Editing a nanobody against a DUF3846 protein

The target is a DUF3846 domain-containing protein from Nocardiaceae, and the sequence used here may be one domain of it. The site spans several strands, their adjoining loops and part of a helix, with a mixture of charged and hydrophobic side chains.

Target sequence: MFGAALEKCREQADLVINGHEPLEADMQALRISTDANVSRIDLVEGGRKISDGLRAEIGCQFFDVVSLPDGNGGRIDMWLDDEGMYGVGVNPAASFVARRLAPAVQQFFFGNVVFASSDDEGETIALSDRQVHTILEALAVAACPDPEQRADWVAVAARRFGVASPTRV

The binder is a 116-residue nanobody, which starts as: QVQLVESGGGLVQPRGSLRLSCAASGFTFSYYSMSWYRQAPGKEREMVSTISGESGRPNYSDSVKGRFTISRDNAKNTVYLHMNSLKPEDTAVYYCNAGRYGVEPWGQGTQVTVSS

Modelled complex:
């Protein structure tokens, strides 16, 4: 019964949460593909440089970045193909997330994207568990037309990623 | 924190030239597209030119194409706008932006005035 409600939400949004345990990410990030597959990744997997990780996960030669507010004084950076609009499809899920985080952003974004964070000096750092929840909460609006099921959707998605629940503060 | 400081504006005669500079800090400059916008009195801020971070590919609005040249020096975290063949309608405050999506923050800008 509980799983059936979550399945209805996924079917309507076409979102797929691709995750598995264990929690082995030195620099956790979220990848959203143009076909709405959402994955928790390690941006520096295998000791790769951040820039190489971005190119590999996006599938591009040149990347660009949109720095978005996380709603808590920090930044969620959306990395994408600099030339995506010329040959790859629109990413509706990523575009929706960007718009929810920064309502003034109304354009569509293209290709697979990677969400990471940045510190006050502008260096790329891992998404915090809270920032992962922020992105999942935005996705839950698209995934779950029924607002009462959104918290459960987020909790299940976060659990599949092995991401801790945010502290209540 | 992102900081953007524009400079190089001034008063110039028609058909004159100016070079604007934007010193940037608080982000990995070489990864970001950079852009110039301008805002004339009573008008909305409009994009003038962009330059990609890694590829260095420039883009221009139709109103400035052929007259303005954007460039960047990643070693100095600086973006430039070389303005030639200036017209009175180029009169505006010019702002640089980190990215090409018009997302905050903005610097204070630099005034360019082309005399009639």
């Amino acid at each position: 019964m509980f799983g059936a409600a979550l399945e209805k939400c996924r079917e309507q949004a076409d979102l797929v949460i691709n995750g598995h345990e264990p929690l082995e990410a030195d620099m956790q990030a979220l990848r959203i593909s143009t076909d709405a597959n959402v994955s928790r990744i390690d941006l520096v997997e295998g000791g790769r440089k951040i820039s190489d990780g971005l190119r590999a996960e996006i599938g591009c030669q040149f990347f660009d970045v949109v720095s978005l507010p996380d709603g808590n004084g920090g930044r969620i950076d959306m990395w994408l193909d600099d030339e995506g609009m010329y040959g790859v499809g629109v990413n509706p899920a990523a575009s929706f997330v960007a718009r929810r985080l920064a309502p003034a952003v109304q354009q569509f974004f293209f290709g697979n994207v990677v969400f990471a964070s940045s510190d006050d000096e502008g260096e790329t750092i891992a998404l915090s568990d809270r920032q992962v929840h922020t992105i999942l909460e935005a996705l839950a609006v698209a995934a779950c037309p029924d607002p009462e099921q959104r918290a459960d959707w987020v909790a299940v998605a976060a659990r599949r990623f092995g991401v801790a629940s945010p502290t209540r503060v | 924190q992102v900081q953007l400081v524009e400079s190089g504006g001034g008063l110039v005669q028609p058909r004159g030239s100016l070079r604007l500079s934007c010193a940037a800090s608080g982000f990995t400059f070489s990864y970001y597209s950079m852009s110039w916008y301008r805002q004339a009195p009573g008008k909305e801020r409009e994009m003038v030119s962009t330059i990609s971070g890694e590829s260095g590919r420039p883009n221009y609005s139709d109103s400035v194409k052929g007259r303005f040249t954007i460039s960047r020096d990643n070693a100095k975290n600086t973006v430039y706008l070389h303005m030639n063949s200036l017209k009175p309608e180029d009169t505006a405050v010019y702002y640089c932006n980190a990215g090409r999506y018009g997302v905050e923050p903005w610097g204070q800008g630099t005034q360019v005035t082309v005399s009639s």

Every structure and every change in binding described here is computed from a model of the interface, and none is measured. Residues are numbered sequentially along each chain, not by an antibody scheme. Each step edits the running best, initially the starting design, and only improvements are carried forward.

1. What happens when p.Ser33Asp/p.Glu54Asp/p.Arg100Phe alters all three binding loops, CDR1, CDR2 and CDR3, at once? Result: the predicted effect is strongly negative. Beforehand, binder Ser33 hydrogen-bonds to target Asp64, binder Glu54 forms a salt bridge with target Arg55, and binder Arg100 pairs with target Asp64 and Asp82. The variant cannot be placed reliably on the target. Adding an acid and removing a base beside two aspartates probably creates repulsion, although no edit can be singled out.

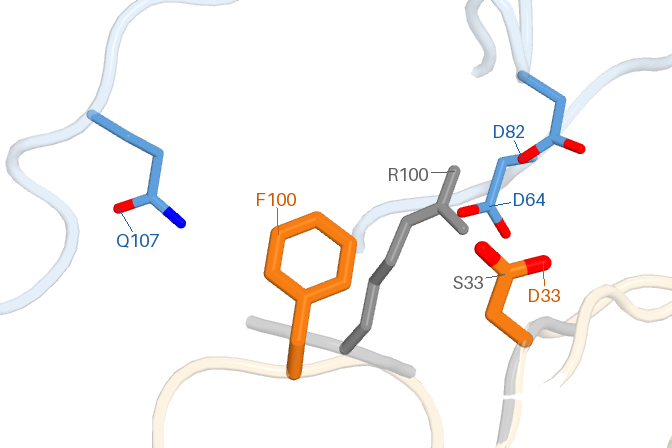
Edits p.Arg100Phe and p.Ser33Asp are laid onto the earlier pose, with old side chains gray, new ones orange, and target Asp64, Asp82 and Gln107 blue. Only one of the repeated predictions is pictured each time, with dashes for its possible hydrogen bonds; the text goes by what most predictions agree on, which may be fewer bonds.

2. Can histidine stand in for the CDR3 arginine, as in p.Arg100His? Result: this is predicted to diminish binding greatly. Arginine supplies salt bridges to target Asp64 and Asp82 and a hydrogen bond to the Asp82 backbone, whereas histidine yields no dependable complex. Being shorter and mostly uncharged at neutral pH, it is probably a poor partner for these acids.

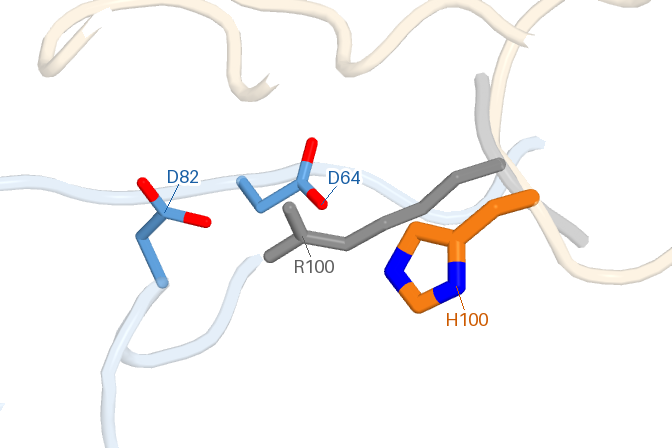
Edit p.Arg100His is shown beside target Asp64 and Asp82.

3. What about proline in the same place, p.Arg100Pro? Result: it is predicted to be highly deleterious. The binder's placement is again uncertain. Proline has no charge to offer target Asp64 and Asp82, and it also restricts the backbone. The missing charge, a feature shared with the previous step, is the simplest explanation.

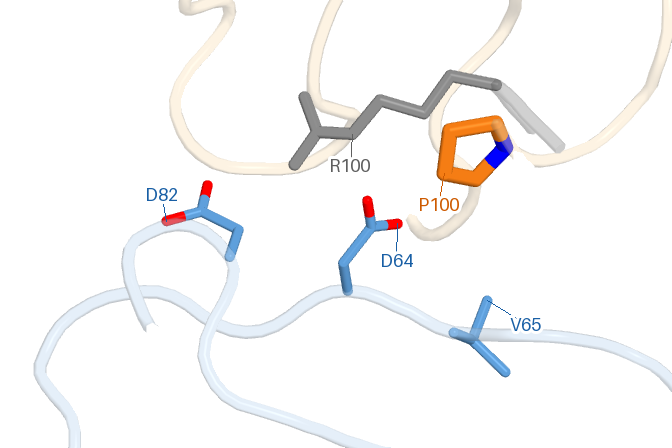
Edit p.Arg100Pro appears with target Asp64, Val65 and Asp82.

4. How does CDR1 respond when p.Tyr32Gln trades a ring for an amide? Result: the edit is predicted to be neutral and is not kept. Tyrosine rests against target Val65, while glutamine hydrogen-bonds to that residue's backbone. Meanwhile, binder Glu54 loses its hydrogen bond to the backbone of target Phe63. The gain and the losses may simply cancel.

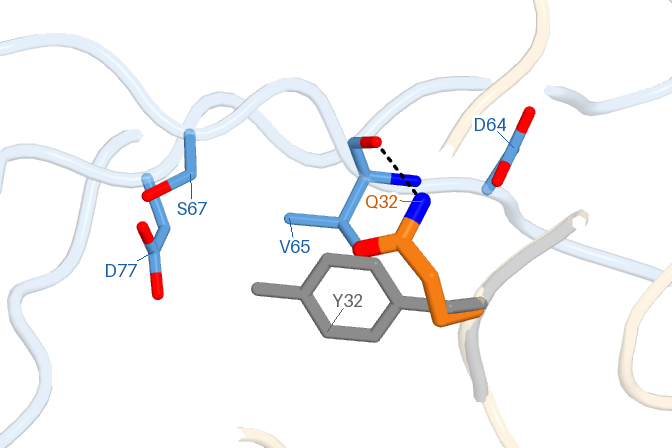
Target Asp64, Val65, Ser67 and Asp77 are drawn around p.Tyr32Gln.

5. And if that position takes a smaller ring, with p.Tyr32His? Result: the edit is predicted to boost binding, and it joins the running best. Histidine preserves the packing against target Val65, and binder Tyr101 gains packing against target Asp64. A compact polar ring may keep the contact that glutamine gives up while letting nearby side chains settle closer.

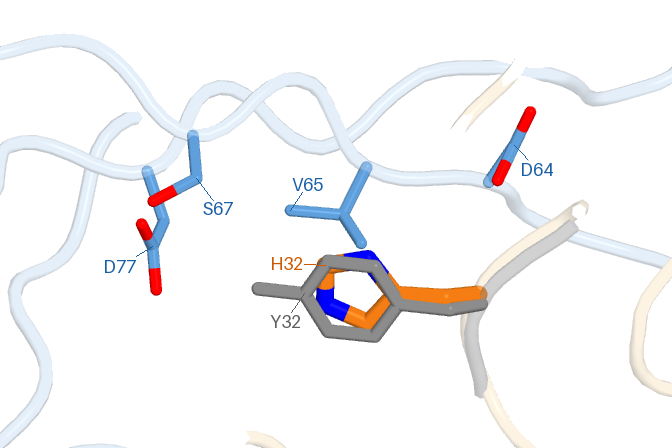
Edit p.Tyr32His is seen with target Asp64, Val65, Ser67 and Asp77.

6. What comes of adding a side chain at the start of CDR1, with p.Gly26His? Result: the predicted effect is negative. Glycine and histidine both only graze target Asp120, Glu121 and Gly122, and binder Tyr101 loses its packing against target Asp64. The larger residue earns no substantial contact and may disturb a loop shape that glycine permits.

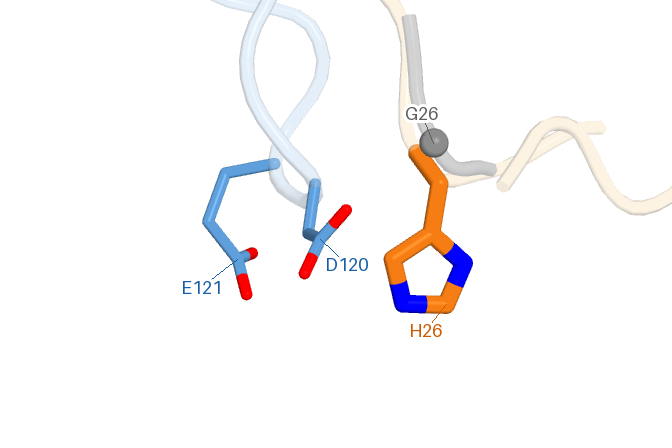
Edit p.Gly26His is drawn near target Asp120 and Glu121.

7. Does it matter which basic residue CDR3 carries, as in p.Arg100Lys? Result: predicted binding is essentially unchanged, so arginine stays. Lysine retains the salt bridge to target Asp82 and the hydrogen bond to its backbone, but lacks the bridge to target Asp64. Set beside histidine and proline, this suggests that the important feature is a positive charge that reaches Asp82.

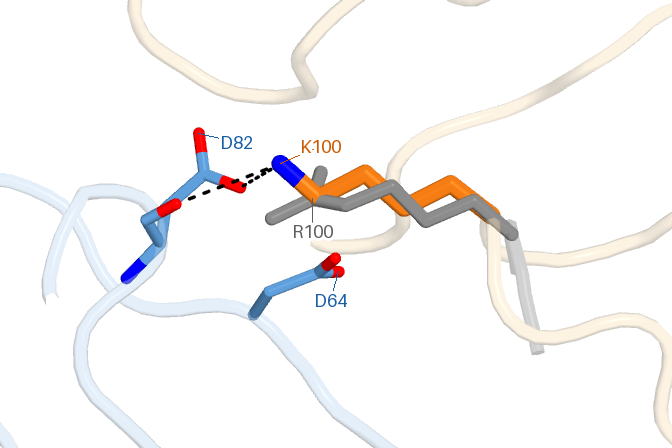
Edit p.Arg100Lys is pictured with target Asp64 and Asp82.

8. What does a larger aromatic do in CDR1, through p.Tyr31Trp? Result: it is predicted to be beneficial, and the running best now carries Trp31 and His32. Tyrosine lies against target Phe63 and Trp79. Tryptophan keeps both contacts and also reaches Ile50 and Ser51 on a target helix. Its double ring probably covers this largely hydrophobic patch more completely.

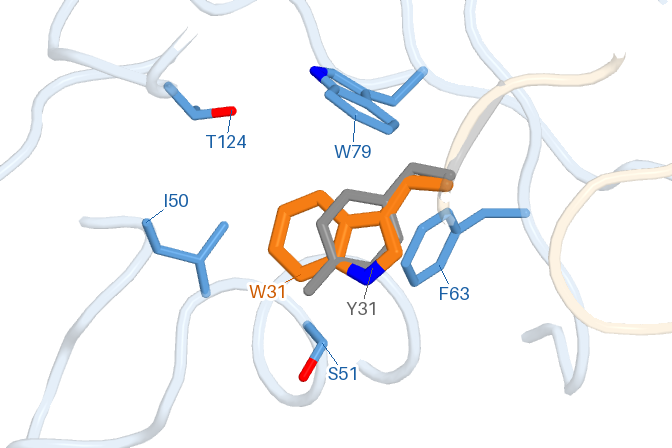
Target Ile50, Ser51, Phe63, Trp79 and Thr124 are shown around p.Tyr31Trp.

9. How does p.Ser33Phe/p.Glu54Asn/p.Tyr101His fare, with one edit in each loop? Result: the combination is predicted to diminish binding sharply. In the running best, Ser33 and Tyr101 hydrogen-bond to target Asp64, and the tyrosine also packs against that residue and target Val66, Gln107 and Phe109. Binder Glu54 pairs with target Arg55. No trustworthy arrangement emerges for the variant, so crowding, lost charge and reduced packing all remain possible causes.

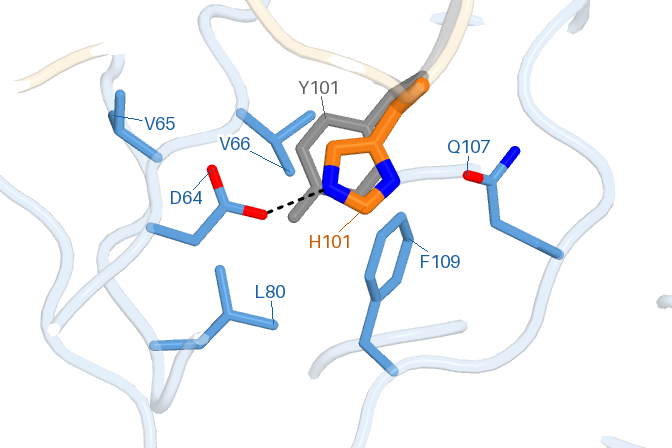
Edit p.Tyr101His is shown among target Asp64, Val65, Val66, Leu80, Gln107 and Phe109.

10. With Trp31 now in the binder, what does p.Gly26His do? Result: it is again predicted to be deleterious. Either residue makes only glancing contact with target Glu121 and Gly122. The contacts do not explain the decline, though its recurrence fits a preference for glycine in this part of CDR1.

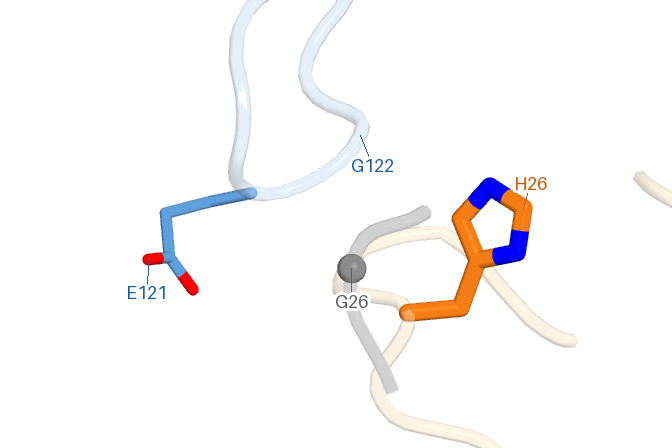
Edit p.Gly26His appears beside target Glu121 and Gly122.

11. What if CDR2 becomes more hydrophobic, through p.Glu54Ile/p.Ser55Met/p.Arg57Tyr? Result: the predicted effect is large and negative. Before the edits, binder Glu54 bridges to target Arg55, binder Glu54 and Ser55 touch target Phe62, and binder Arg57 leans on target Tyr86. Afterwards the complex is too uncertain for contacts to be read. The missing salt bridge is one suspect, but this step cannot separate the three edits.

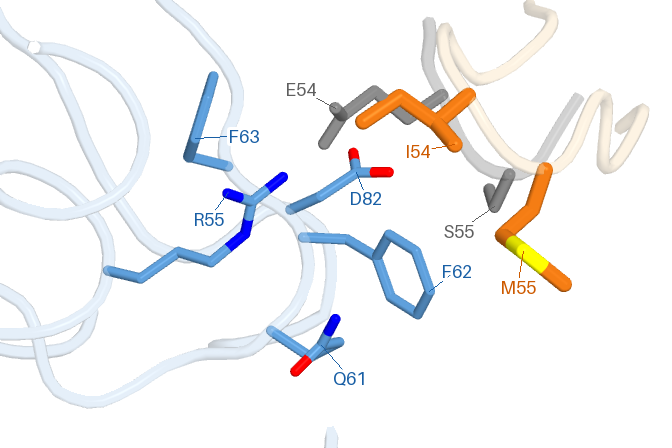
Edits p.Glu54Ile and p.Ser55Met are drawn with target Arg55, Gln61, Phe62, Phe63 and Asp82.

12. What does p.Glu54Ile do by itself? Result: even alone, it is predicted to be strongly deleterious. Isoleucine packs against target Phe62 and Phe63, but the salt bridge to target Arg55 is gone, as is the packing of binder Tyr101 against target Asp64. Hydrophobic contact apparently cannot replace the charge pair here, which could also account for much of the previous result.

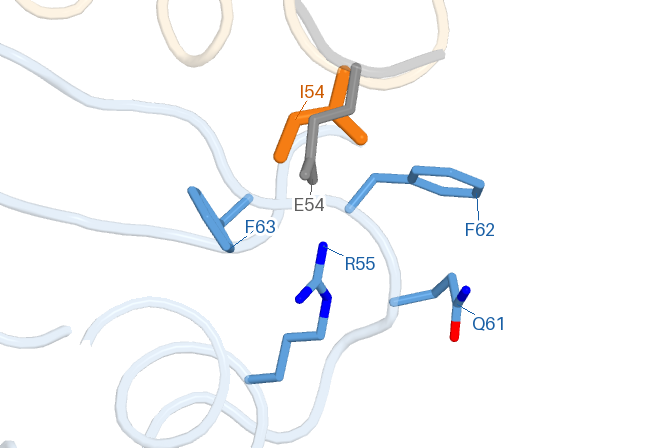
Edit p.Glu54Ile is seen with target Arg55, Gln61, Phe62 and Phe63.

13. What follows when p.Phe27Glu puts an acid into CDR1? Result: the edit is predicted to diminish binding severely. Phenylalanine only skims target Glu121 and Gly122. Glutamate contacts target Glu123 and hydrogen-bonds to it through its own backbone, but this brings two negative charges together. Binder Gln1 and Glu104 gain backbone hydrogen bonds to target Asp119 and Arg75, respectively, while binder Tyr101 loses its packing against target Asp64. Repulsion, or the loss of hydrophobic support within the loop, may outweigh the new bonds.

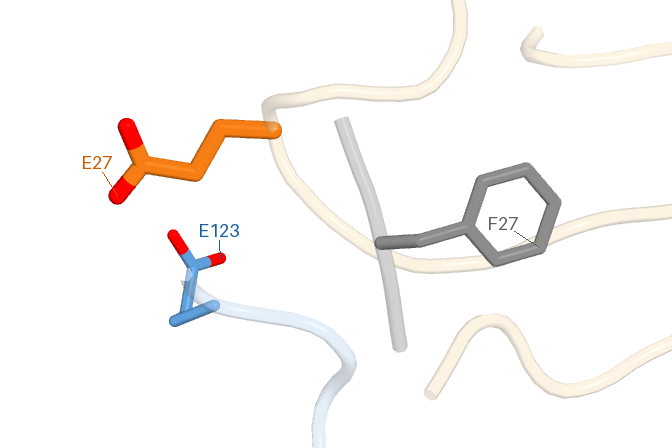
Edit p.Phe27Glu is shown near target Glu123, with the old binder laid onto the new pose.

14. How does p.Arg100Lys behave in the binder that carries Trp31? Result: it is predicted to be neutral, leaving the running best as it is. In this background arginine bridges only to target Asp82, and lysine does the same. The two bases appear interchangeable for that job.

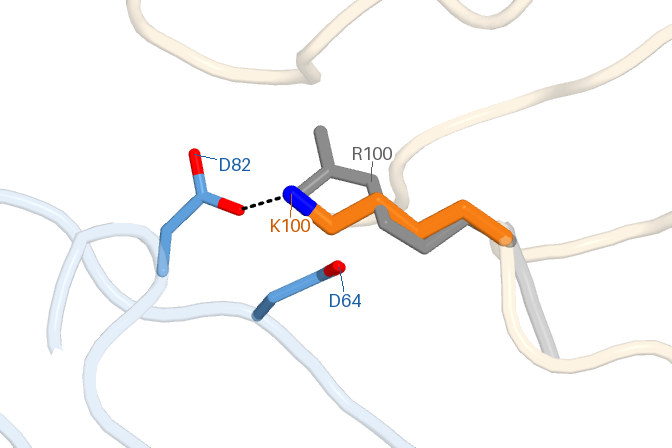
Target Asp64 and Asp82 are drawn beside p.Arg100Lys.

15. Can an aliphatic side chain take over from the CDR1 tryptophan, as in p.Trp31Leu? Result: the predicted effect is heavily negative. Tryptophan spans target Ile50, Ser51, Phe63 and Trp79, whereas the leucine variant finds no convincing position on the target. Since tryptophan also outperforms tyrosine, the patch seems to call for a broad, flat ring, and hydrophobicity alone is probably insufficient.

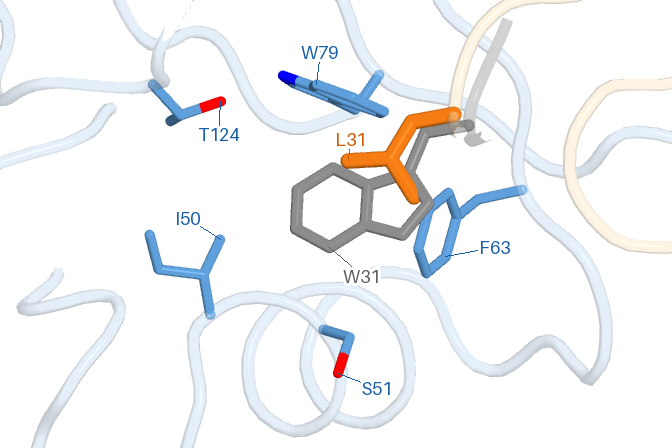
Edit p.Trp31Leu appears among target Ile50, Ser51, Phe63, Trp79 and Thr124.

16. What about a small polar residue early in CDR1, with p.Gly26Thr? Result: this is predicted to diminish binding. Threonine, like glycine, hardly meets target Glu121 and Gly122. Binder Gln1 gains packing against target Arg75, and binder Phe27 against target Glu123, so the contacts leave the decline unexplained. As with histidine, the cost may lie in giving up glycine's backbone freedom.

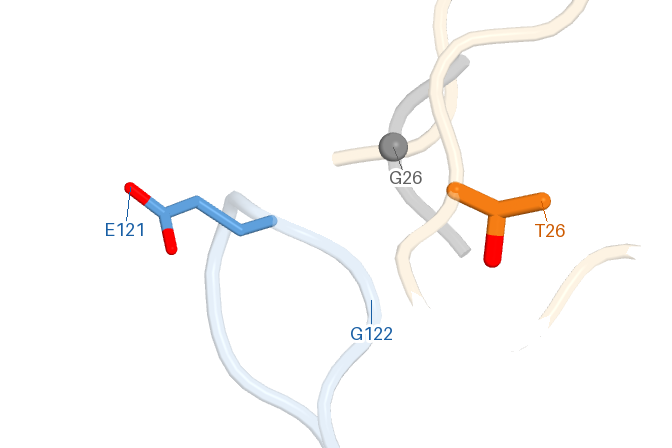
Edit p.Gly26Thr is pictured near target Glu121 and Gly122.

17. Where does p.His32Arg/p.Glu54His/p.Arg100Pro take the design? Result: the set is predicted to be very deleterious. The three original residues respectively pack against target Val65, pair with target Arg55 and pair with target Asp82. With their replacements, no reliable binding geometry is found. Proline alone is damaging in step 3 and may suffice here, but each edit's share is unknown.

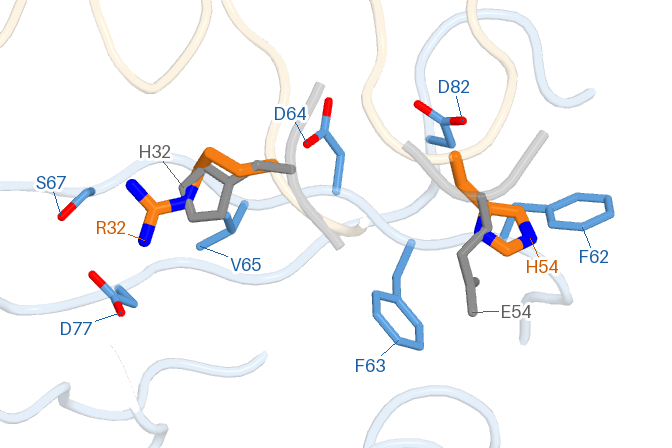
Edits p.Glu54His and p.His32Arg are shown with target Phe62, Phe63, Asp64, Val65, Ser67, Asp77 and Asp82.

18. What happens when two CDR1 edits accompany one in CDR3, in p.Phe27Ile/p.Thr28Asn/p.Arg100Lys? Result: the combination is predicted to boost binding and becomes the running best. Before and after, binder residue 27 only brushes target Glu121 and Gly122, binder residue 28 brushes Gly122, and binder residue 100 bridges to target Asp82. These unchanged contacts do not explain the gain. Lysine alone is neutral in step 14, which hints at the CDR1 edits or a joint effect, but no single edit can be credited.

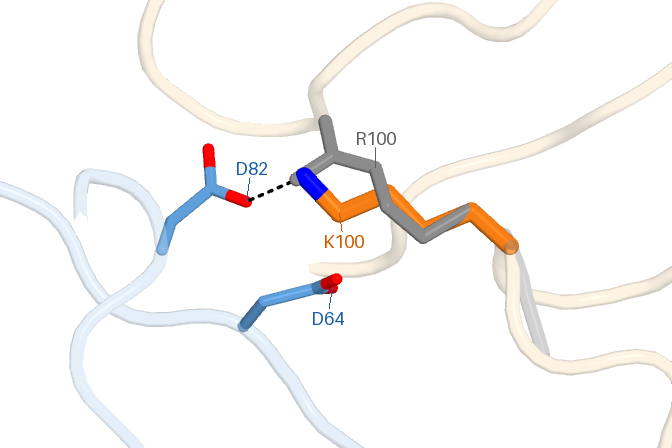
Edit p.Arg100Lys is seen next to target Asp64 and Asp82.

The overall best is the design from step 18, carrying p.Phe27Ile/p.Thr28Asn/p.Tyr31Trp/p.Tyr32His/p.Arg100Lys. It is predicted to bind far better than the starting design, and its interface is modelled with confidence.

Final sequence: QVQLVESGGGLVQPRGSLRLSCAASGINFSWHSMSWYRQAPGKEREMVSTISGESGRPNYSDSVKGRFTISRDNAKNTVYLHMNSLKPEDTAVYYCNAGKYGVEPWGQGTQVTVSS

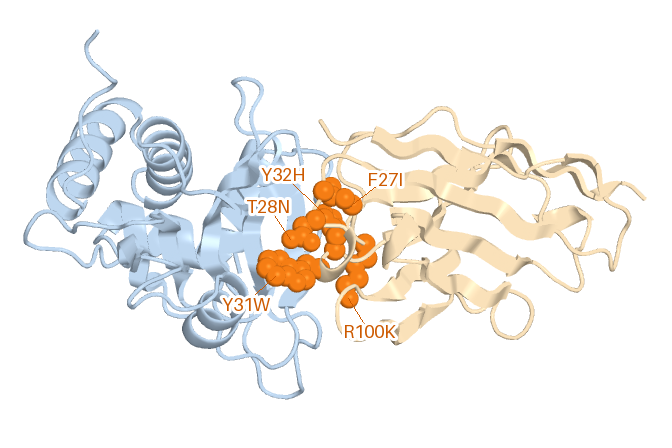
The whole final complex is shown with the target pale blue, the binder pale orange and the side chains that differ from the start as orange spheres.

What, then, does this target want from a binder? The predictions favor a broad aromatic at binder position 31, with tryptophan covering target Ile50, Ser51, Phe63 and Trp79, and histidine at binder position 32 against target Val65. They also favor complementary charges: glutamate at binder position 54 for target Arg55, and lysine or arginine at binder position 100 for target Asp82. Binder Ser33 and Tyr101 hydrogen-bond to target Asp64, and the tyrosine also covers target Val66, Gln107 and Phe109, although neither binder residue is edited alone. Binder Gln1, Ser52, Ser55 and Arg57 complete the interface, meeting target Asp120, Asp82, Phe62 and Glu83, respectively.

At the edge of the interface, the predictions favor keeping binder Gly26, and they support Ile27 and Asn28 only as part of a combination. In the binder, they argue against removing the charge at position 54 or 100, shrinking position 31 to leucine, or placing an acid at position 27 beside the target's acidic loop, even when such an edit brings new contacts.